Client: This site mixes small nonpolar side chains with charged ones and exposed backbone. How can a binder cover the greasy parts without stranding polar groups away from water?

Consultant: That is the problem posed by this head decoration protein from an unclassified Rhodococcus. Every structure and binding effect we discuss comes from computation rather than measurement.

Client: The target sequence, possibly a single domain, is: MDLNVKREDFGQDDRSWLATAHGTETARPINIDVASFAGKYPDGWIKSGYPLKKIGTRYGLRVDGDTDPIEGHLYTAVKVPAGLAVVAGALYWHGAVLTAKLPQSVNAAGQATARDIRYF

The starting nanobody is: QVQLQESGGGLVQAGGSLRLSCAVSGSIFNIALMDWYRQAPGKQRELVASLDSDGGPLYADSVKGRFTITRDNAKNTVYLQMNSLKPEDTAVYYCHAQFWRSRDFFDGDYYWGQGTQVTVSS

Consultant: Numbering is sequential along each chain, with no antibody scheme. Each candidate is compared with its parent, the best design so far. Initially, the binder's framework residues Tyr37, Leu47 and Trp112 cover target Leu84 and Ala85, while its three CDR loops reach the neighbouring strands and loops.

Client: Do Asp52→Lys and Arg103→Asn make the association less stable?

Consultant: Yes, far less stable in the prediction. Asp52, in CDR2, rests against target Asn31, while Arg103, in CDR3, has no lasting contact. The candidate cannot be placed reliably, so I can only suspect that the longer, positive lysine fits poorly.

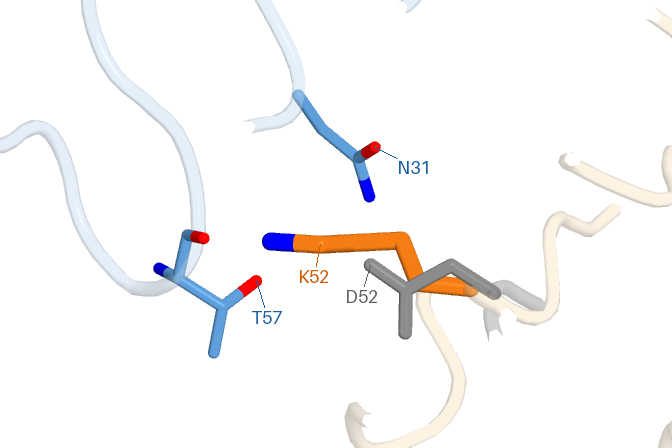
Asp52→Lys overlaid on the parent's pose near target Asn31 and Thr57, with the old side chain gray, the new orange and target residues blue. Dashes in these pictures mark polar contacts in a single prediction; the description keeps to bonds found in a majority of the models.

Client: Should I expect Asp52→Pro with Phe106→Ile to boost binding?

Consultant: No, expect a steep decline, with no dependable binding pose. Proline constrains the backbone beside target Asn31, and isoleucine removes the CDR3 ring lying against target Phe10. Either could be responsible.

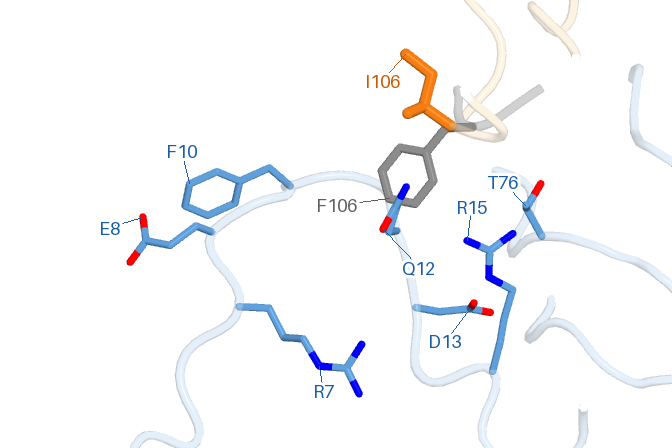
Phe106→Ile, with target residues including Phe10 and Thr76.

Client: Would Gln98→Val and Asp104→Tyr, both in CDR3, strengthen the grip?

Consultant: No, the predicted grip is much weaker and the placement uncertain. Gln98 hydrogen-bonds to the backbone of target Ala88, which valine's side chain cannot do. That seems a likelier cost than replacing Asp104, which only grazes target Tyr75 and Thr76.

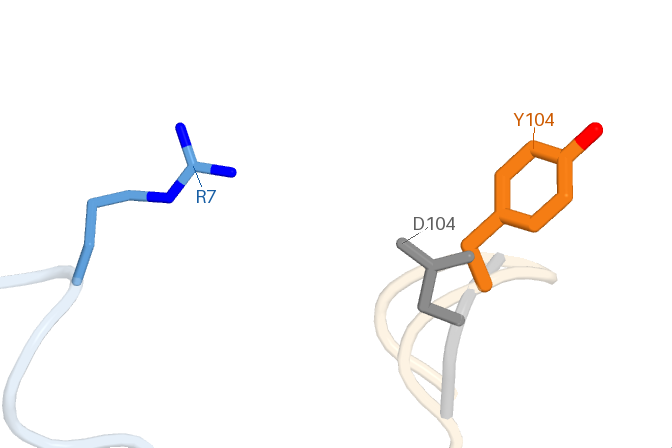
Asp104→Tyr, with target Arg7.

Client: Could Asp107→Glu and Tyr110→Phe in CDR3 give a tighter hold?

Consultant: Yes, the modelled hold is tighter. Asp107 only brushes target Trp45 and Lys79, whereas the longer glutamate settles against Lys6 and Trp45. Phe110 gives up tyrosine's hydrogen bond to the target's Lys79 backbone but lies against Lys79, Pro81 and Leu84. Binder Leu33 loses contact with target Asn31. Either swap could supply the gain, and both enter the new parent.

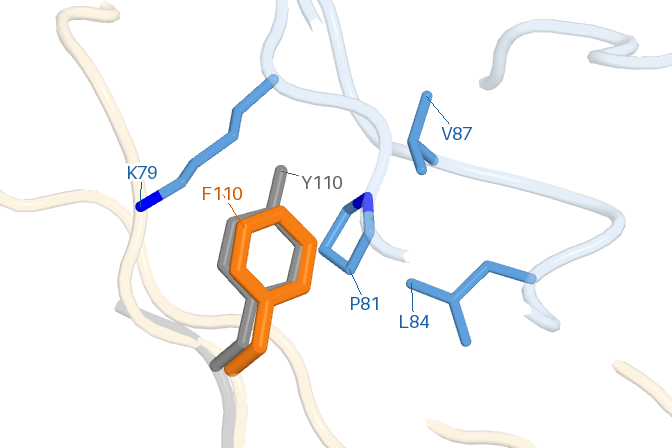
Tyr110→Phe, with target Lys79, Pro81, Leu84 and Val87.

Client: Do Asp35→Ile and Glu107→Trp destabilize the association?

Consultant: Yes, greatly, according to the prediction, which finds no convincing arrangement. Asp35, in CDR1, hardly meets target Val86, and Glu107 sits against target Lys6 and Trp45. Both acids become nonpolar, and tryptophan may be too bulky there.

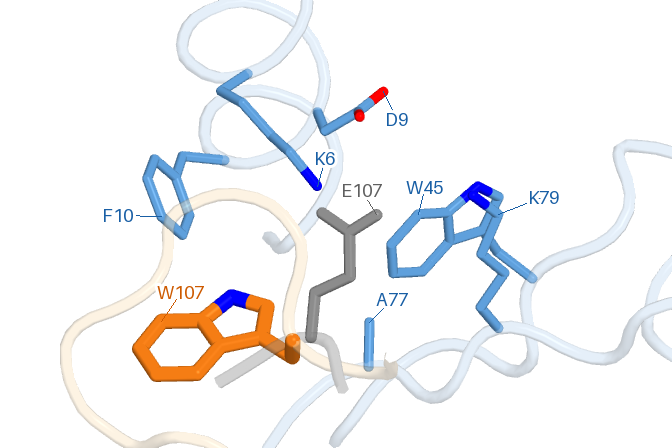
Glu107→Trp on the parent's pose, near target Lys6, Trp45 and Lys79.

Client: Should I expect a boost from Gly56→Pro and Arg101→Glu?

Consultant: No, expect a sharp drop, with the pose unresolved. Gly56, in CDR2, makes no regular target contact, and Arg101, in CDR3, only skims target Lys6. Contacts explain little here, though proline might distort its loop.

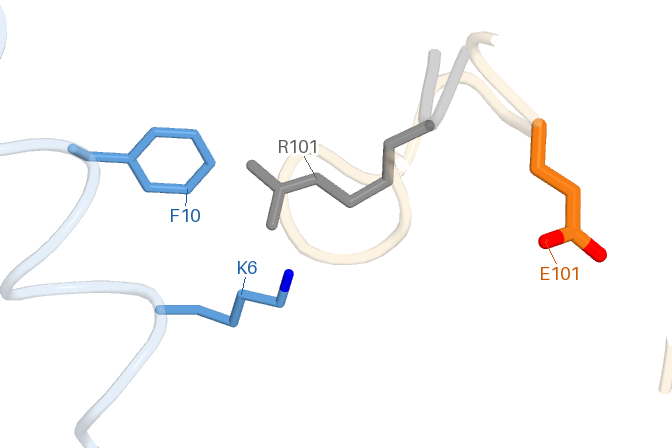
Arg101→Glu on the parent's pose, near target Lys6 and Phe10.

Client: Would Asp104→Arg and Phe110→Thr strengthen binding?

Consultant: No, predicted binding weakens greatly, and no trustworthy pose emerges. Asp104 is marginal, just reaching target Tyr75. Phe110 spans target Lys79, Pro81 and Leu84, a surface that small, polar threonine probably cannot cover.

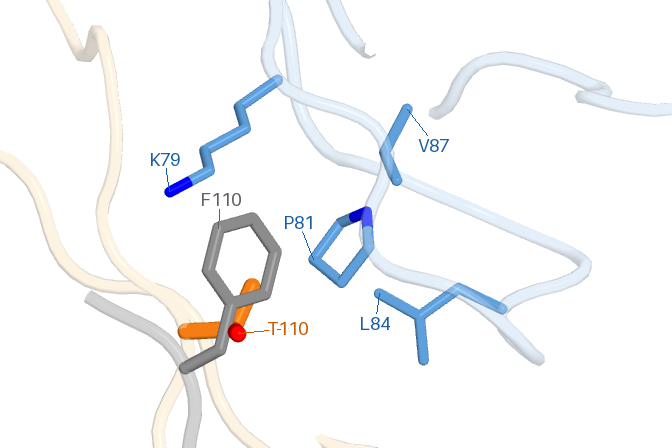
Phe110→Thr, with target Lys79, Pro81, Leu84 and Val87.

Client: Could Gln98→Phe and Trp100→Thr tighten the hold?

Consultant: No, the computed hold is far looser and the geometry uncertain. These CDR3 swaps remove both the amide that bonds to target Ala88 and the broad ring over Ala88 and Gly89. A ring at binder position 98 apparently does not compensate.

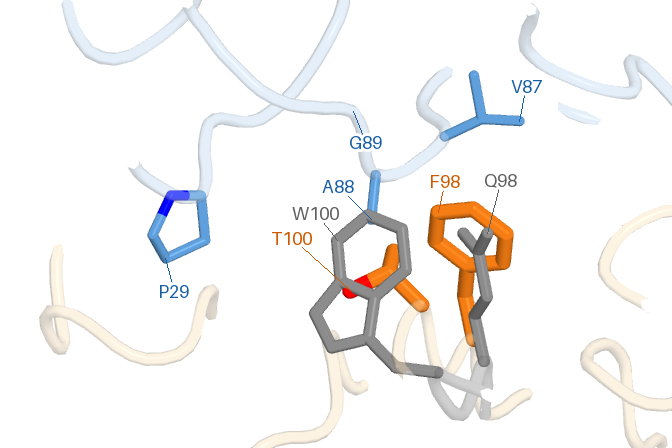
Gln98→Phe and Trp100→Thr on the parent's pose, near target Pro29, Val87, Ala88 and Gly89.

Client: Do Leu33→Ile and Asp52→Arg make the complex less stable?

Consultant: Yes, the prediction is much less stable, without a settled pose. Leu33, in CDR1, nestles against target Val86 and Val87, where isoleucine's earlier branching may fit differently. Asp52 is only faintly in contact with target Asn31, but arginine adds bulk and reverses the charge.

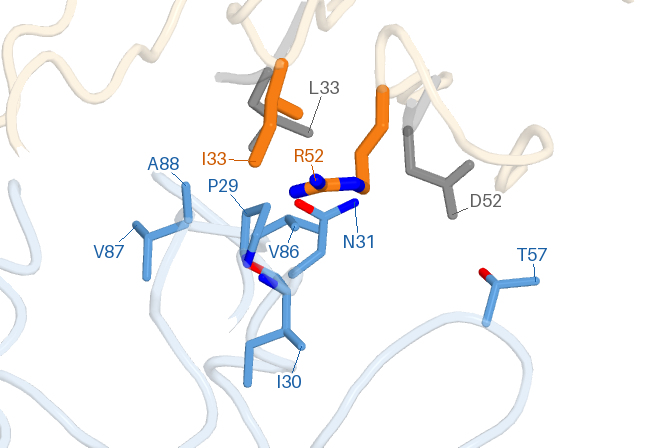
Leu33→Ile and Asp52→Arg on the parent's pose, near target Asn31, Val86 and Val87.

Client: Should I expect Gly56→Asp and Phe110→Tyr to boost binding?

Consultant: No, expect a decline. Position 56 stays clear of the target either way. Tyr110 regains its hydrogen bond to the target's Lys79 backbone and keeps Pro81 and Leu84, but no longer packs against Lys79. The bond may not repay the cost of stripping water from a hydroxyl, although Asp56 could also contribute.

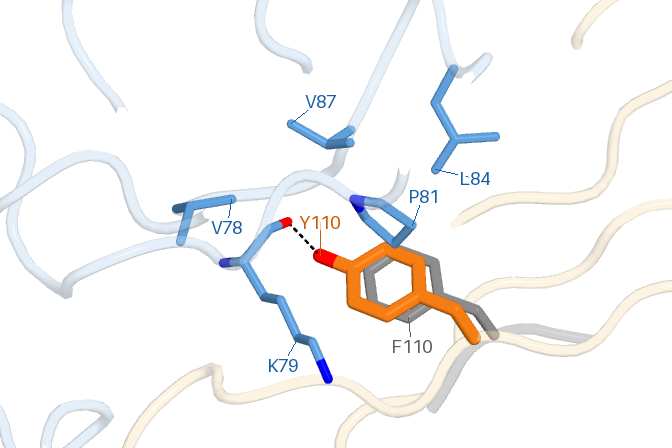
Phe110→Tyr, with target residues including Lys79, Pro81 and Leu84.

Client: Would Leu58→Tyr and Phe110→Leu strengthen the grip?

Consultant: No, the modelled grip is far weaker, and the binder's position is unclear. Leu58, in CDR2, leans on target Arg58, where tyrosine may be too large. Leu110 stays nonpolar but lacks the flat face that phenylalanine offers target Pro81 and Leu84.

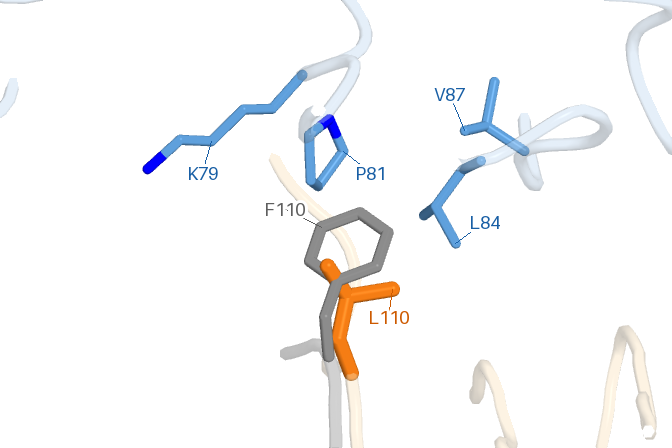
Phe110→Leu, with target Lys79, Pro81, Leu84 and Val87.

Client: Could Leu33→Gln, Leu58→Asp and Glu107→Ile give a tighter hold?

Consultant: No, a much looser one is predicted, with no credible pose. Glutamine brings polarity to target Val86 and Val87, and isoleucine removes the acid beside target Lys6. Aspartate could in principle attract target Arg58, but its own effect is hidden among the three swaps.

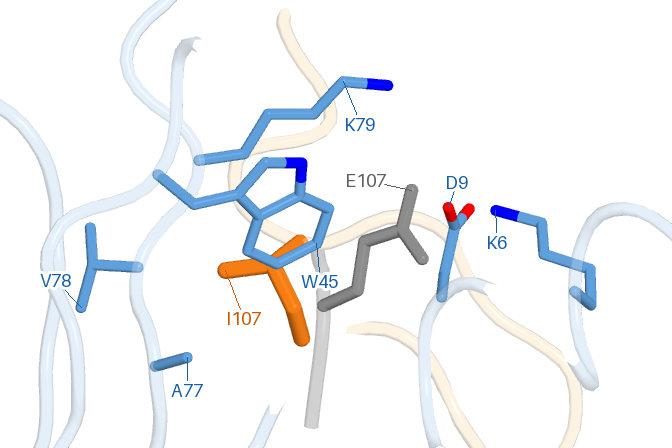
Glu107→Ile on the parent's pose, near target Lys6, Trp45 and Lys79.

Client: Do Ile31→Leu, Gly56→Ser and Leu58→Glu make the association less stable?

Consultant: No, it is predicted to become more stable. Binder positions 31, in CDR1, and 56 have no persistent target contact before or after. Where Leu58 simply leans on target Arg58, Glu58 adds a salt bridge to it, and also touches and hydrogen-bonds to target Thr57. That plausibly explains the gain, with glutamate reaching farther than aspartate could, though the swap is not isolated. All three pass into the new parent.

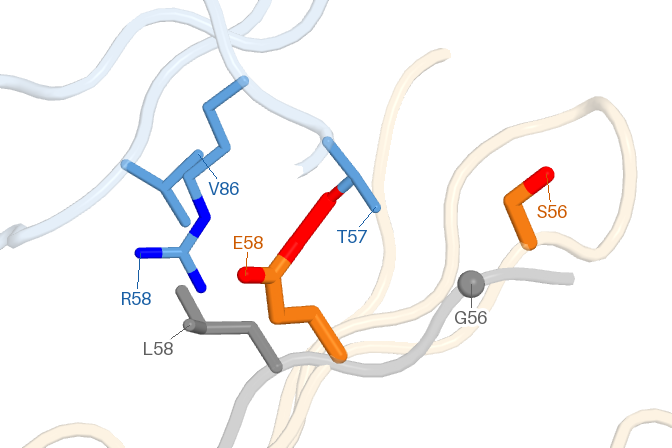
Leu58→Glu and Gly56→Ser, with target Thr57, Arg58 and Val86.

Client: Should I expect Leu33→Ile with Phe105→Leu to boost binding?

Consultant: No, expect a large decline. Ile33 keeps target Val87 but trades Val86 for Asn31 and Ala88. Phe105, in CDR3, covers target Pro29 and Ala90 and makes a backbone hydrogen bond to Thr76, whereas Leu105 merely grazes Thr76. Binder Gln98 gains a bond to the target's Val86 backbone but stops packing against Ala88. Both the lost ring and the altered branching may matter.

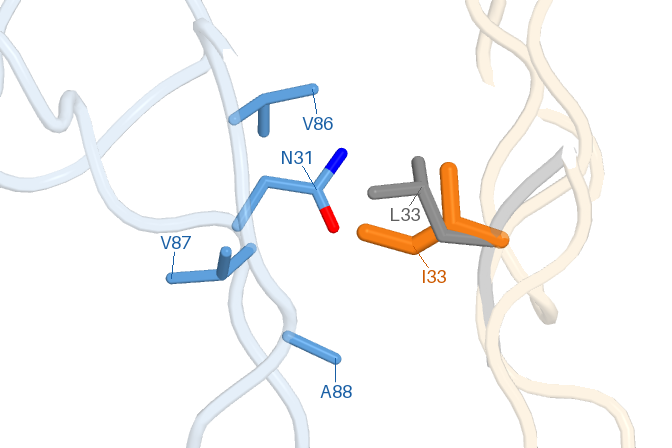
Leu33→Ile, with target Asn31, Val86, Val87 and Ala88.

Client: Would Ser50→Tyr, Glu58→Val and Gln98→Met strengthen binding?

Consultant: No, computed binding is far weaker, with no firm placement. Ser50, in CDR2, hydrogen-bonds to target Arg58, Glu58 engages target Thr57 and Arg58, and Gln98 bonds to the target's Ala88 backbone. Valine and methionine cannot reproduce those bonds, and tyrosine moves the hydroxyl much farther out.

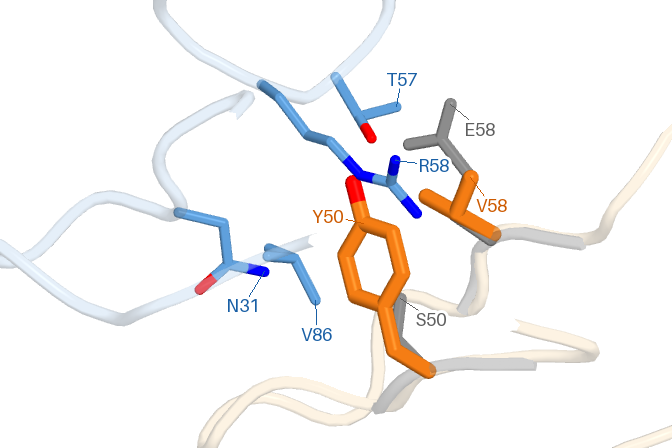
Ser50→Tyr and Glu58→Val on the parent's pose, near target Asn31, Thr57, Arg58 and Val86.

Client: Could Leu33→Val and Phe106→Val tighten the hold?

Consultant: No, the predicted hold is much looser and the pose doubtful. Both side chains shrink, which probably leaves gaps where Leu33 meets target Val86 and Val87 and where Phe106 meets target Phe10 and Thr76.

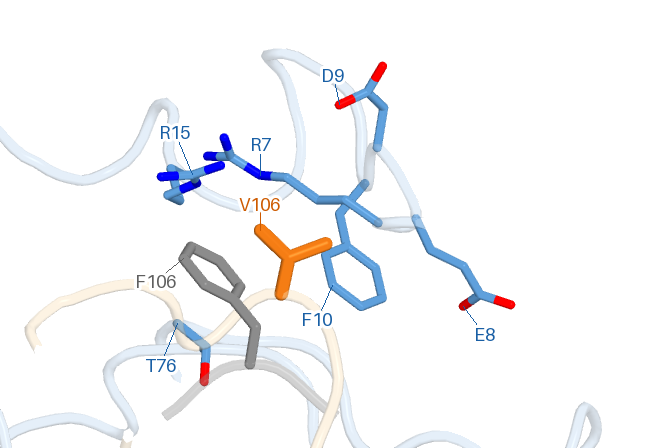
Phe106→Val, with target residues including Phe10 and Thr76.

Client: Do Asp104→Gln and Gly108→Ile in CDR3 destabilize the association?

Consultant: No, predicted stability rises. Gln104 drops aspartate's faint contacts with target Tyr75 and Thr76, while Ile108 reaches target Ala88 from a previously unengaged position. Binder Gln98 shifts its packing from target Ala88 to Val87 and adds a bond to the Val86 backbone. Binder Trp100 gains target Pro29, while Phe105 loses Pro29 and its bond to Thr76. I infer that the loop repacks favorably, though either swap could drive it. Both join the parent.

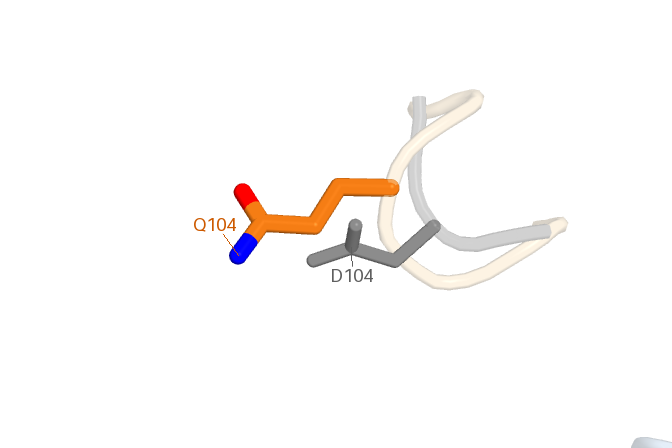
Asp104→Gln, with no target residue near enough to draw.

Client: Should I expect His96→Phe and Trp100→Leu in CDR3 to boost binding?

Consultant: No, expect a large decline. Phe96 meets target Leu84 just as histidine does, but Leu100 has no stable contact where tryptophan covers target Pro29, Ala88 and Gly89. Binder Phe106 also loses target Pro29, although Asp52 gains a hydrogen bond to target Asn31. Losing tryptophan's broad ring is the likelier cause.

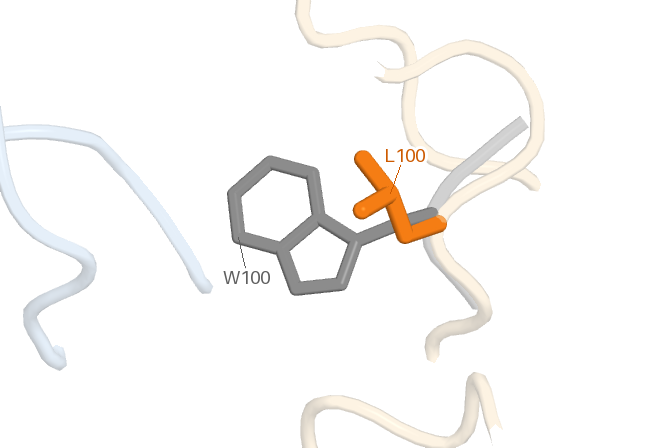
Trp100→Leu, with the parent overlaid on the candidate's pose and no target residue near enough to draw.

Client: Which design comes out best overall?

Consultant: The one carrying Ile31→Leu, Gly56→Ser, Leu58→Glu, Asp104→Gln, Asp107→Glu, Gly108→Ile and Tyr110→Phe. It is predicted to bind far better than the starting nanobody, with a confidently modelled interface.

Its sequence is: QVQLQESGGGLVQAGGSLRLSCAVSGSIFNLALMDWYRQAPGKQRELVASLDSDGSPEYADSVKGRFTITRDNAKNTVYLQMNSLKPEDTAVYYCHAQFWRSRQFFEIDFYWGQGTQVTVSS

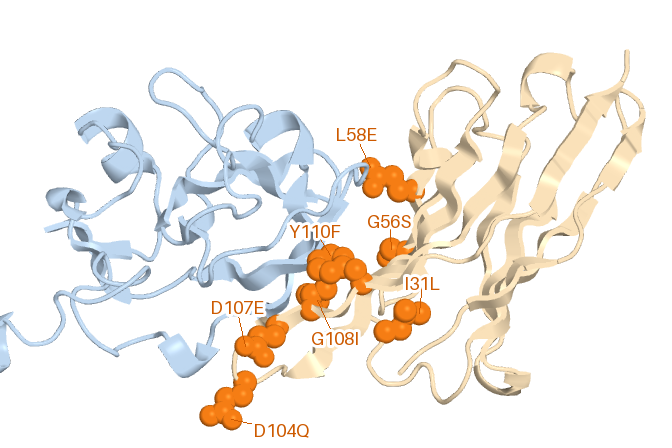
The final complex, with the target pale blue, the binder pale orange and side chains differing from the start as orange spheres.

Client: What does this target want from a binder?

Consultant: The predictions favor broad nonpolar coverage with a few well-placed polar groups. Binder Tyr37, His96, Phe110 and Trp112 surround target Leu84, while Leu47 meets Ala85 and Tyr37 bonds to its backbone. Binder Leu33 fits target Asn31, Val86 and Val87, and Ile108 covers Ala88. Large binder rings suit the open surfaces: Trp100 over target Pro29, Ala88 and Gly89, and Phe106 across Ala27, Pro29, Tyr75, Thr76 and Ala90. Binder Gln98 supplies an amide for the target's Val86 and Ala88 backbone, and Glu58 a long acid for target Thr57 and Arg58.

The predictions discourage shrinking the binder's aromatic residues, reshaping Leu33, removing the polar groups at 58, 98 or 107, and putting long positive side chains at 52 or proline at 52 or 56. Because the swaps always come in groups, each position's preference remains an inference.